# Designing a nanobody against an Asgard MarR family regulator

The target was a MarR family transcriptional regulator from the Asgard group.

Target sequence: MFAGILRSLPPSANFVFYVLDRLGPLPRHRLLDETNLPDRTLGYALEALLKMGLVTKMLDEKDARIRIYDIPSPIIIQA

Starting nanobody, numbered sequentially along the chain: QVQLVESGGGLVQAGGSLRLSCAASGFTHKITAYWWYRQAPGKEREWVAAIIVDPGSTWYADSVKGRFTISRDNAKNTVYLQMNSLKPEDTAVYYCNVVVVDEYNFTEHYWGQGTQVTVSA

Folding the sequences together gives this model.
């Protein structure tokens, strides 16, 4: 569905989206572990996804220093 | 207060054209992208077109490529969907969706109420 949009973004953004699509919401440190991306590269990927609204960022309810990333599902309806 | 107002829907015969508008007001954070979605009776909502404000790139669902054009007014927070060569299967409620990102990269989606498009054979 979003393949054309993801291809026009950095390749790392496509991979991060894929990981979140398969694993569900993840904190940033888990995204680093699951993607094996450099920290700065993950940051650029997330920024691209956030600007398009393909991913959202939330605070962890137990520890507000932790950022949780998720695909809003369906991005459009359940918000 | 944030508001999104869709307009331009209506009844049109197959082969005709409509221009939808979505005017955004009351936003205090940066709008980064606009989307158009549609939902036909008994079907799931589907995306139709998207535009990212910077650099202005656009995307279309395969079902509308070559017939629909998304655009925005640089001076206004308004996005448009030009719909040409309309078909009965384009009949749906069309919704705009606005993506807003704050300075901390928290993202929010805002939805309009929708505008009905009906295409008769």
């Amino acid at each position: 569905m979003f393949a054309g949009i993801l291809r026009s973004l950095p390749p790392s953004a496509n991979f991060v989206f894929y990981v979140l699509d398969r694993l569900g919401p993840l904190p940033r440190h888990r995204l680093l572990d699951e993607t094996n991306l450099p920290d700065r590269t993950l940051g650029y990927a997330l920024e691209a996804l956030l600007k398009m609204g393909l991913v959202t960022k939330m605070l962890d309810e137990k520890d507000a220093r932790i950022r949780i990333y998720d695909i809003p599902s369906p991005i459009i309806i359940q918000a | 207060q944030v508001q999104l107002v869709e307009s331009g829907g209506g009844l049109v015969q197959a082969g005709g054209s409509l221009r939808l508008s979505c005017a955004a007001s009351g936003f205090t954070h940066k709008i980064t992208a606009y989307w158009w979605y549609r939902q036909a009776p008994g079907k799931e909502r589907e995306w139709v077109a998207a535009i990212i404000v910077d650099p202005g790139s656009t995307w279309y669902a395969d079902s509308v490529k070559g017939r629909f054009t998304i655009s925005r007014d640089n001076a206004k927070n308004t996005v448009y969907l030009q719909m040409n060569s309309l078909k009965p299967e384009d009949t749906a409620v069309y919704y705009c969706n606005v993506v807003v990102v704050d300075e901390y990269n928290f993202t929010e989606h805002y939805w309009g109420q929708g505008t009905q498009v009906t295409v008769s054979a």

The structures here were computed, not measured, so every effect on binding is a prediction.

## The binder's CDR loops

Let's begin with A33D+F106N, which was predicted to diminish binding sharply relative to the starting design. In CDR1, binder A33 had rested against target M52, while in CDR3, binder F106 had spread across target K57, M58, L59 and R67. The variant could not be placed reliably on the target, so we had no new contacts to inspect. A charge beside methionine could be costly, as could giving up a broad aromatic surface, but the two effects could not be separated.

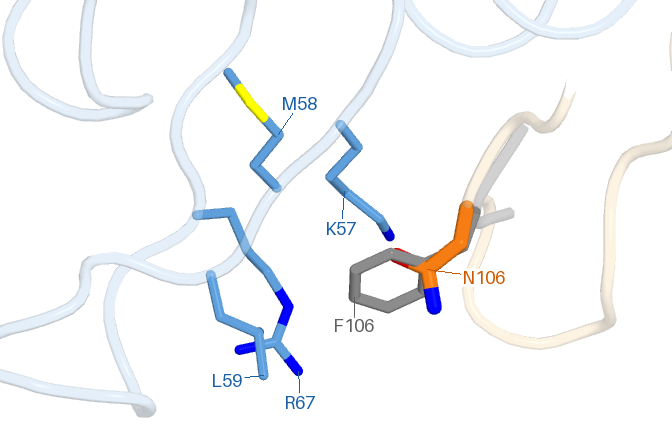
F106N near target K57, M58, L59 and R67, with the variant overlaid on the earlier design's pose; the old side chain is gray, the new one orange and the target's residues blue. These views use one predicted model apiece and draw its polar contacts as dashes; only those that persist from model to model count as bonds in the text.

With S57K+Y104D, predicted affinity was higher. Binder position 57, in CDR2, went from having no consistent contact to grazing target S8, while binder W59 stopped packing against that serine. In CDR3, binder D104 kept the hydrogen bond that Y104 had made to target K57, as it could, since that bond used the binder's backbone. An acid might suit the neighborhood of target K57 and R67, but these small contact changes did not explain the gain. The pair became our baseline.

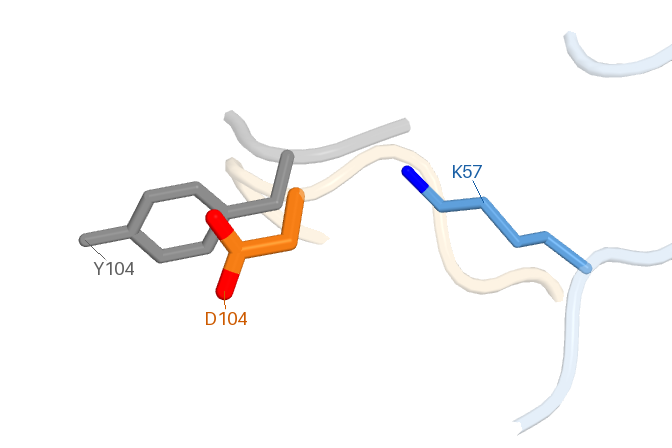
Y104D shown with target K57.

## CDR2 and target I5, S8 and M52

From there, W59M made the modelled interaction weaker. The binder's tryptophan had lain against target I5 and M52 and hydrogen-bonded to S8. Methionine touched S8 and M52, but gave up both I5 and the hydrogen bond. Binder K57 picked up a bond to the backbone of target S8, while binder W35 and W47 lost touch with target F2. A flexible chain was apparently a poor substitute for the broad indole ring, and W59 stayed.

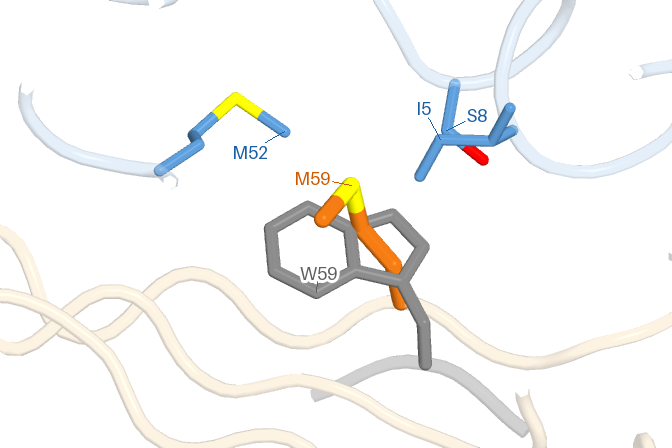
W59M shown with target I5, S8 and M52.

A50V left predicted affinity essentially unchanged. In CDR2, the binder's alanine had only brushed target M52, and the larger valine made fuller contact. Binder T107 also gained a hydrogen bond to the backbone of target K57. But binder W35 lost its packing against M52, so one hydrophobic contact may simply have been traded for another. The baseline kept its alanine.

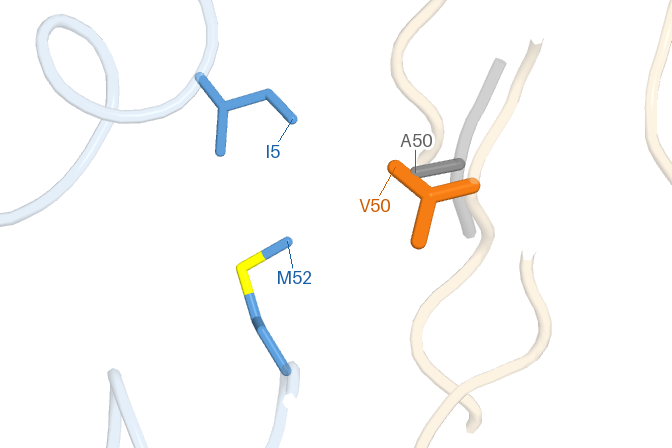
A50V shown with target I5 and M52.

W59Y was predicted to diminish binding. Tyrosine reached target I5, S8 and M52, and binder T107 gained contact with target T56, yet the hydrogen bond to S8 was absent. Notice that tyrosine, like tryptophan, is aromatic and can donate a hydrogen bond. Its hydroxyl sits in a different place from the indole NH, however, which suggested that geometry mattered here. The baseline did not change.

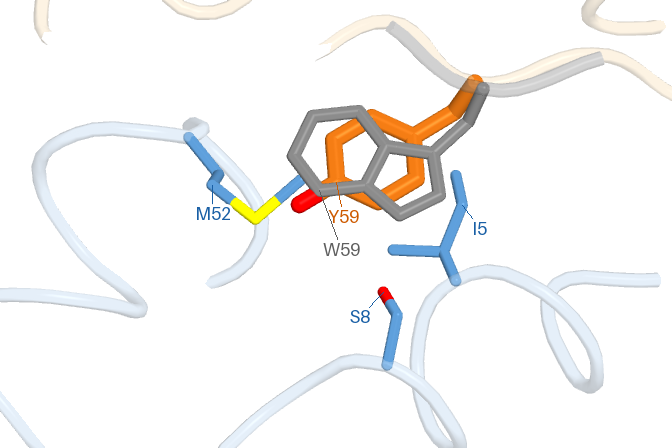
W59Y shown with target I5, S8 and M52.

## CDR1 and CDR3 along target residues 50 to 67

Predicted affinity was far lower for A33V+F106Y. Binder V33 still met target M52, but binder W35 no longer packed against it. Binder Y106 kept contact with target K57 and formed a hydrogen bond to R67, while losing the packing that phenylalanine had made with M58, L59 and R67. Crowding around M52 and reduced nonpolar contact in CDR3 were both plausible causes. As positions 33 and 106 had again changed together, neither could be singled out, and we kept both original residues.

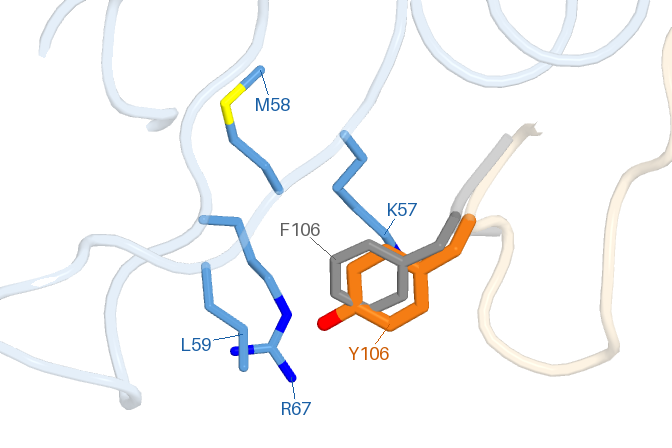
F106Y shown with target K57, M58, L59 and R67.

The modelled interaction also became much weaker with N105T+T107L, both in CDR3. Binder N105 and T107 had each touched target L50. Afterwards, T105 only skimmed target K57, and L107 lay against G53 and T56. Binder D104 lost its backbone hydrogen bond to target K57, although binder W59 regained packing with S8. The loop seemed to have settled differently, giving up useful contact with L50, and the pair was dropped.

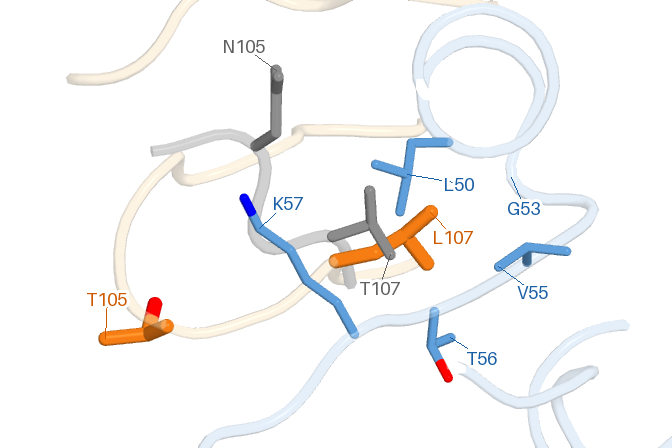
T107L and N105T shown with target L50, G53, V55, T56 and K57.

T32R+H109R was predicted to diminish binding greatly. In CDR1, binder T32 had touched target K51 and hydrogen-bonded to its backbone, and in CDR3, binder H109 had done the same with target G53. With the arginines, no trustworthy arrangement of the complex emerged. Close contacts with a backbone may leave little room for such long side chains, and positive charge near target K51 may have added to the cost. The baseline stood.

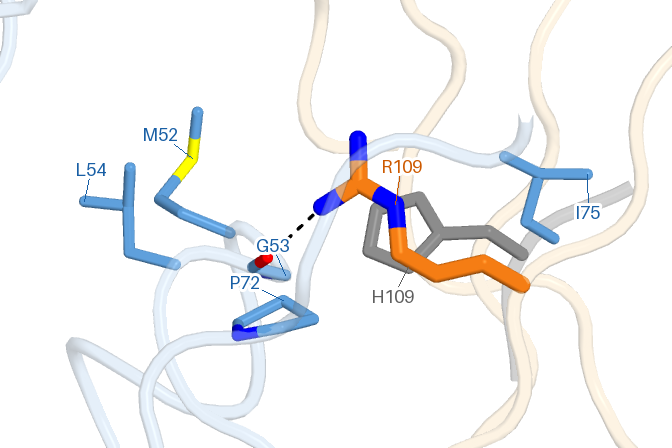
H109R shown with target M52, G53, L54, P72 and I75.

## CDR3 around target K57

Now take the single replacement V101D, which was predicted to boost binding. The binder's valine had made only glancing contact with target L50 and K51. Aspartate sat against L50 and formed a salt bridge with target K57. The surrounding loop adjusted too: the backbones of binder D102 and E103 now hydrogen-bonded to target K57, and that of D104 switched from K57 to R67. Binder F106 lost contact with target K57 and M58, a price apparently outweighed by pairing a short acid with the lysine. D101 joined the baseline.

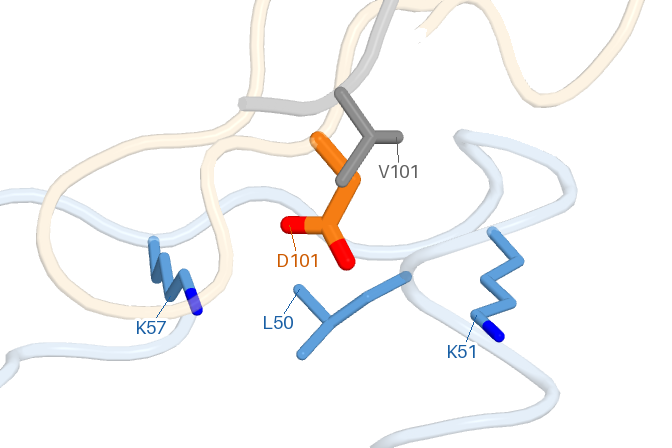
V101D shown with target L50, K51 and K57.

Against this new baseline, T107N gave lower predicted affinity. Binder T107 had touched target L50 and T56, and the two main chains had been hydrogen-bonded at target K57. Asparagine preserved those contacts and added hydrogen bonds to the backbone of target L50 and V55. Elsewhere, binder D102 lost its bond to target K57, and framework W111 lost target I75. Extra hydrogen bonds need not repay the cost of removing a polar group from water or disturbing its neighbors. Threonine, whose branching suits an extended backbone, may have fitted better, and it stayed.

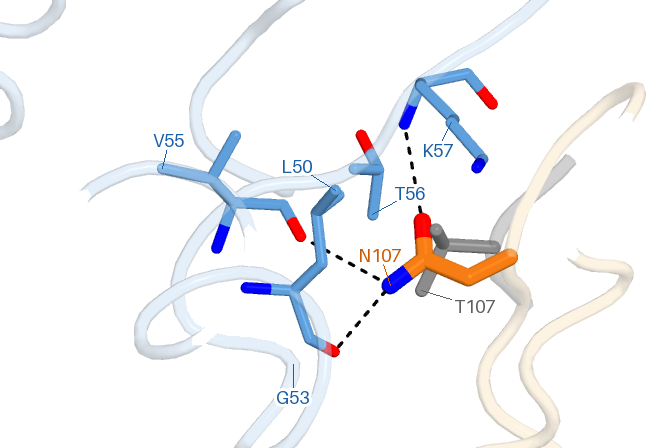
T107N shown with target L50, G53, V55, T56 and K57.

For K57E+D102N, the modelled interaction was far weaker. The binder's own K57 had lightly touched target S8, and the backbone of binder D102 had bonded to target K57. Neither E57 nor N102 held a consistent contact, and binder T107 lost its packing with target L50. Asparagine has the same backbone as aspartate, so any effect at 102 was probably indirect, through charge or loop shape. The charge reversal in CDR2 could also have contributed, and neither replacement was kept.

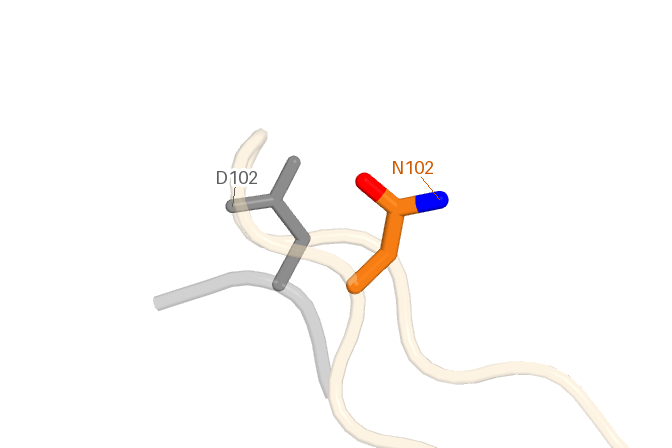
D102N, with no target residue near enough to be drawn.

## The CDR2 and CDR3 contact patches

Back in CDR2, W59F was predicted to diminish binding. Phenylalanine kept the binder's contacts with target I5 and M52, but had no donor for S8, and binder W111 lost contact with target I75. Methionine, tyrosine and phenylalanine had now all lost the S8 hydrogen bond and all fared worse in the models. We could infer that this site favored tryptophan's combination of a large face and a well-placed NH, and W59 remained.

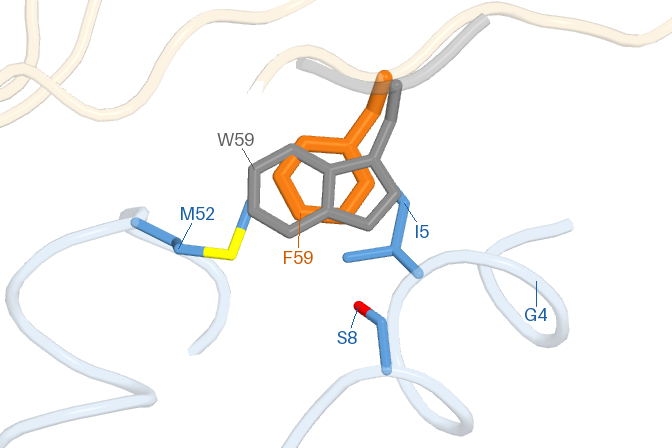
W59F shown with target G4, I5, S8 and M52.

Predicted affinity was lower with D101E+D102V. Binder E101 kept the negative charge, but lost the salt bridge to target K57 and the packing with L50, and merely grazed K51. Binder V102 made no lasting contact, E103 lost its bond to target K57, and T107 lost target T56. Binder D104 moved its backbone bond from target R67 to K57 and formed a salt bridge with R67, while F106 regained target K57, but these gains did not compensate. The acid's reach at 101 may have mattered, though V102 could equally have reshaped the loop. Both aspartates stayed.

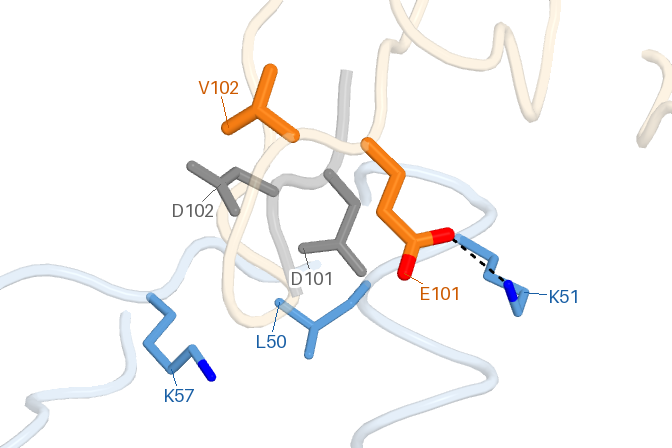
D101E and D102V shown with target L50, K51 and K57.

A50V+I52L, both in CDR2, made the modelled interaction stronger. Binder V50 again turned a faint contact with target M52 into a fuller one. Binder L52 kept isoleucine's contact with M52 and also reached target K51. Leucine branches farther from the backbone, which may have let it meet the lysine's nonpolar stem. Recall that A50V alone had been neutral on an earlier baseline. That pointed toward L52 or the combination, although I52L was never tested alone. Both entered the baseline.

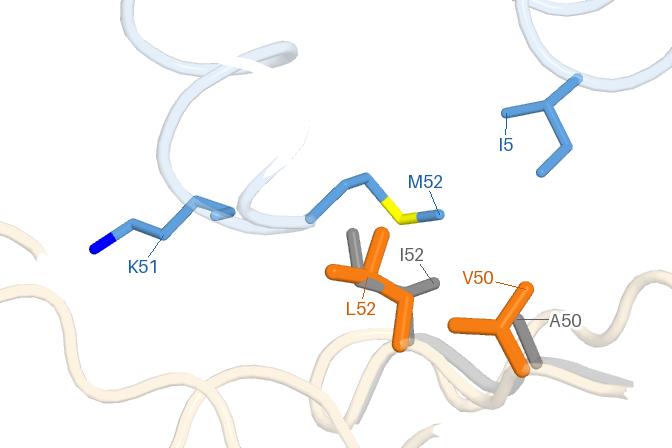
I52L and A50V shown with target I5, K51 and M52.

L52Y+V99L was predicted to diminish binding severely. Binder Y52 still touched target M52 and hydrogen-bonded to its backbone, but lost K51. In CDR3, binder L99 kept target G53 but lost the M52 contact that valine had made. The whole nanobody shifted, bringing framework Y37 and R45 to target P74, and binder W59 to target G4. In the process, binder T32 lost its hold on target K51, and W35 lost its hydrogen bond to the M52 backbone. The added bulk probably exceeded the space around M52, and the pair was set aside.

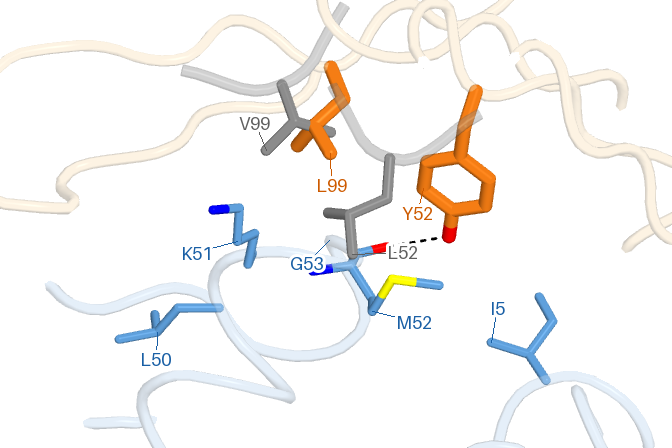
V99L and L52Y shown with target I5, L50, K51, M52 and G53.

With D101Y+E103I, the modelled interaction got weaker. Binder Y101 lay against target L50 and K51 but could not form the salt bridge to target K57. Binder I103 retained the backbone bond that glutamate had made to that lysine, while D102 and T107 each lost a hydrogen bond to it, and H109 lost target P72. Valine, glutamate and tyrosine at 101 had all lacked the salt bridge, which supported a preference for aspartate, though losing the charge at 103 may also have counted here. The baseline was unchanged.

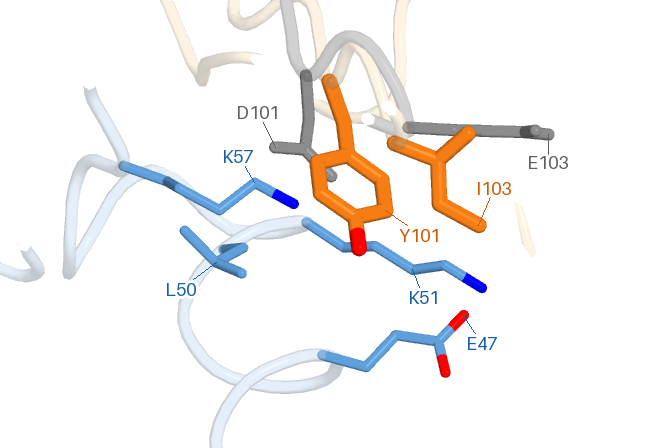
D101Y and E103I shown with target E47, L50, K51 and K57.

## The interface as a whole

The best design overall carried A50V+I52L+S57K+V101D+Y104D. Its predicted affinity was far higher than that of the starting nanobody, and its interface was modelled with confidence.

Final sequence: QVQLVESGGGLVQAGGSLRLSCAASGFTHKITAYWWYRQAPGKEREWVAVILVDPGKTWYADSVKGRFTISRDNAKNTVYLQMNSLKPEDTAVYYCNVVVDDEDNFTEHYWGQGTQVTVSA

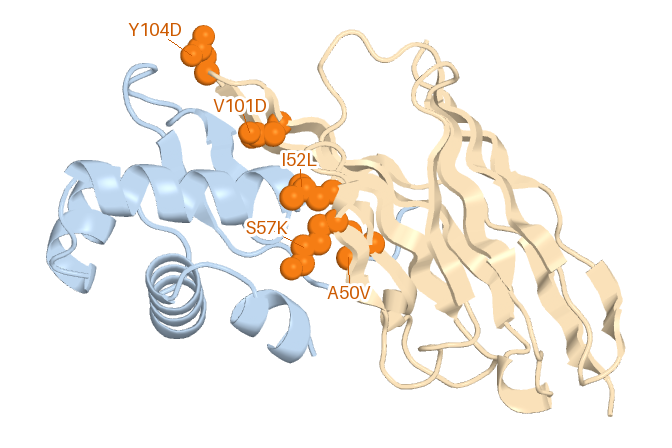
The final complex, with the target in pale blue, the binder in pale orange and the side chains that differ from the start as orange spheres.

So what did this target want? Around target M52, the predictions favored closely fitted nonpolar side chains at binder A33, V50, L52 and V99. Next to them, binder W35 and W47 covered target F2 and I5, though neither was varied. Binder position 59 favored tryptophan, which spanned target I5 and M52 while hydrogen-bonding to S8.

Around target K57 and R67, the predictions favored an acidic CDR3, most clearly a short aspartate at 101 for the salt bridge. Binder residues 102 to 104 contributed backbone hydrogen bonds, and threonine was preferred at 107, alongside the target's strand. Binder T32 and H109 secured the target backbone at K51 and G53.

The models argued against smaller substitutes for binder W59 and against losing the D101 salt bridge. Paired replacements also cautioned against charge or excess bulk around target M52, and against arginines at binder 32 and 109. Throughout, a new contact could not be judged alone, and the predictions favored side chains that fitted while leaving the main anchors in place.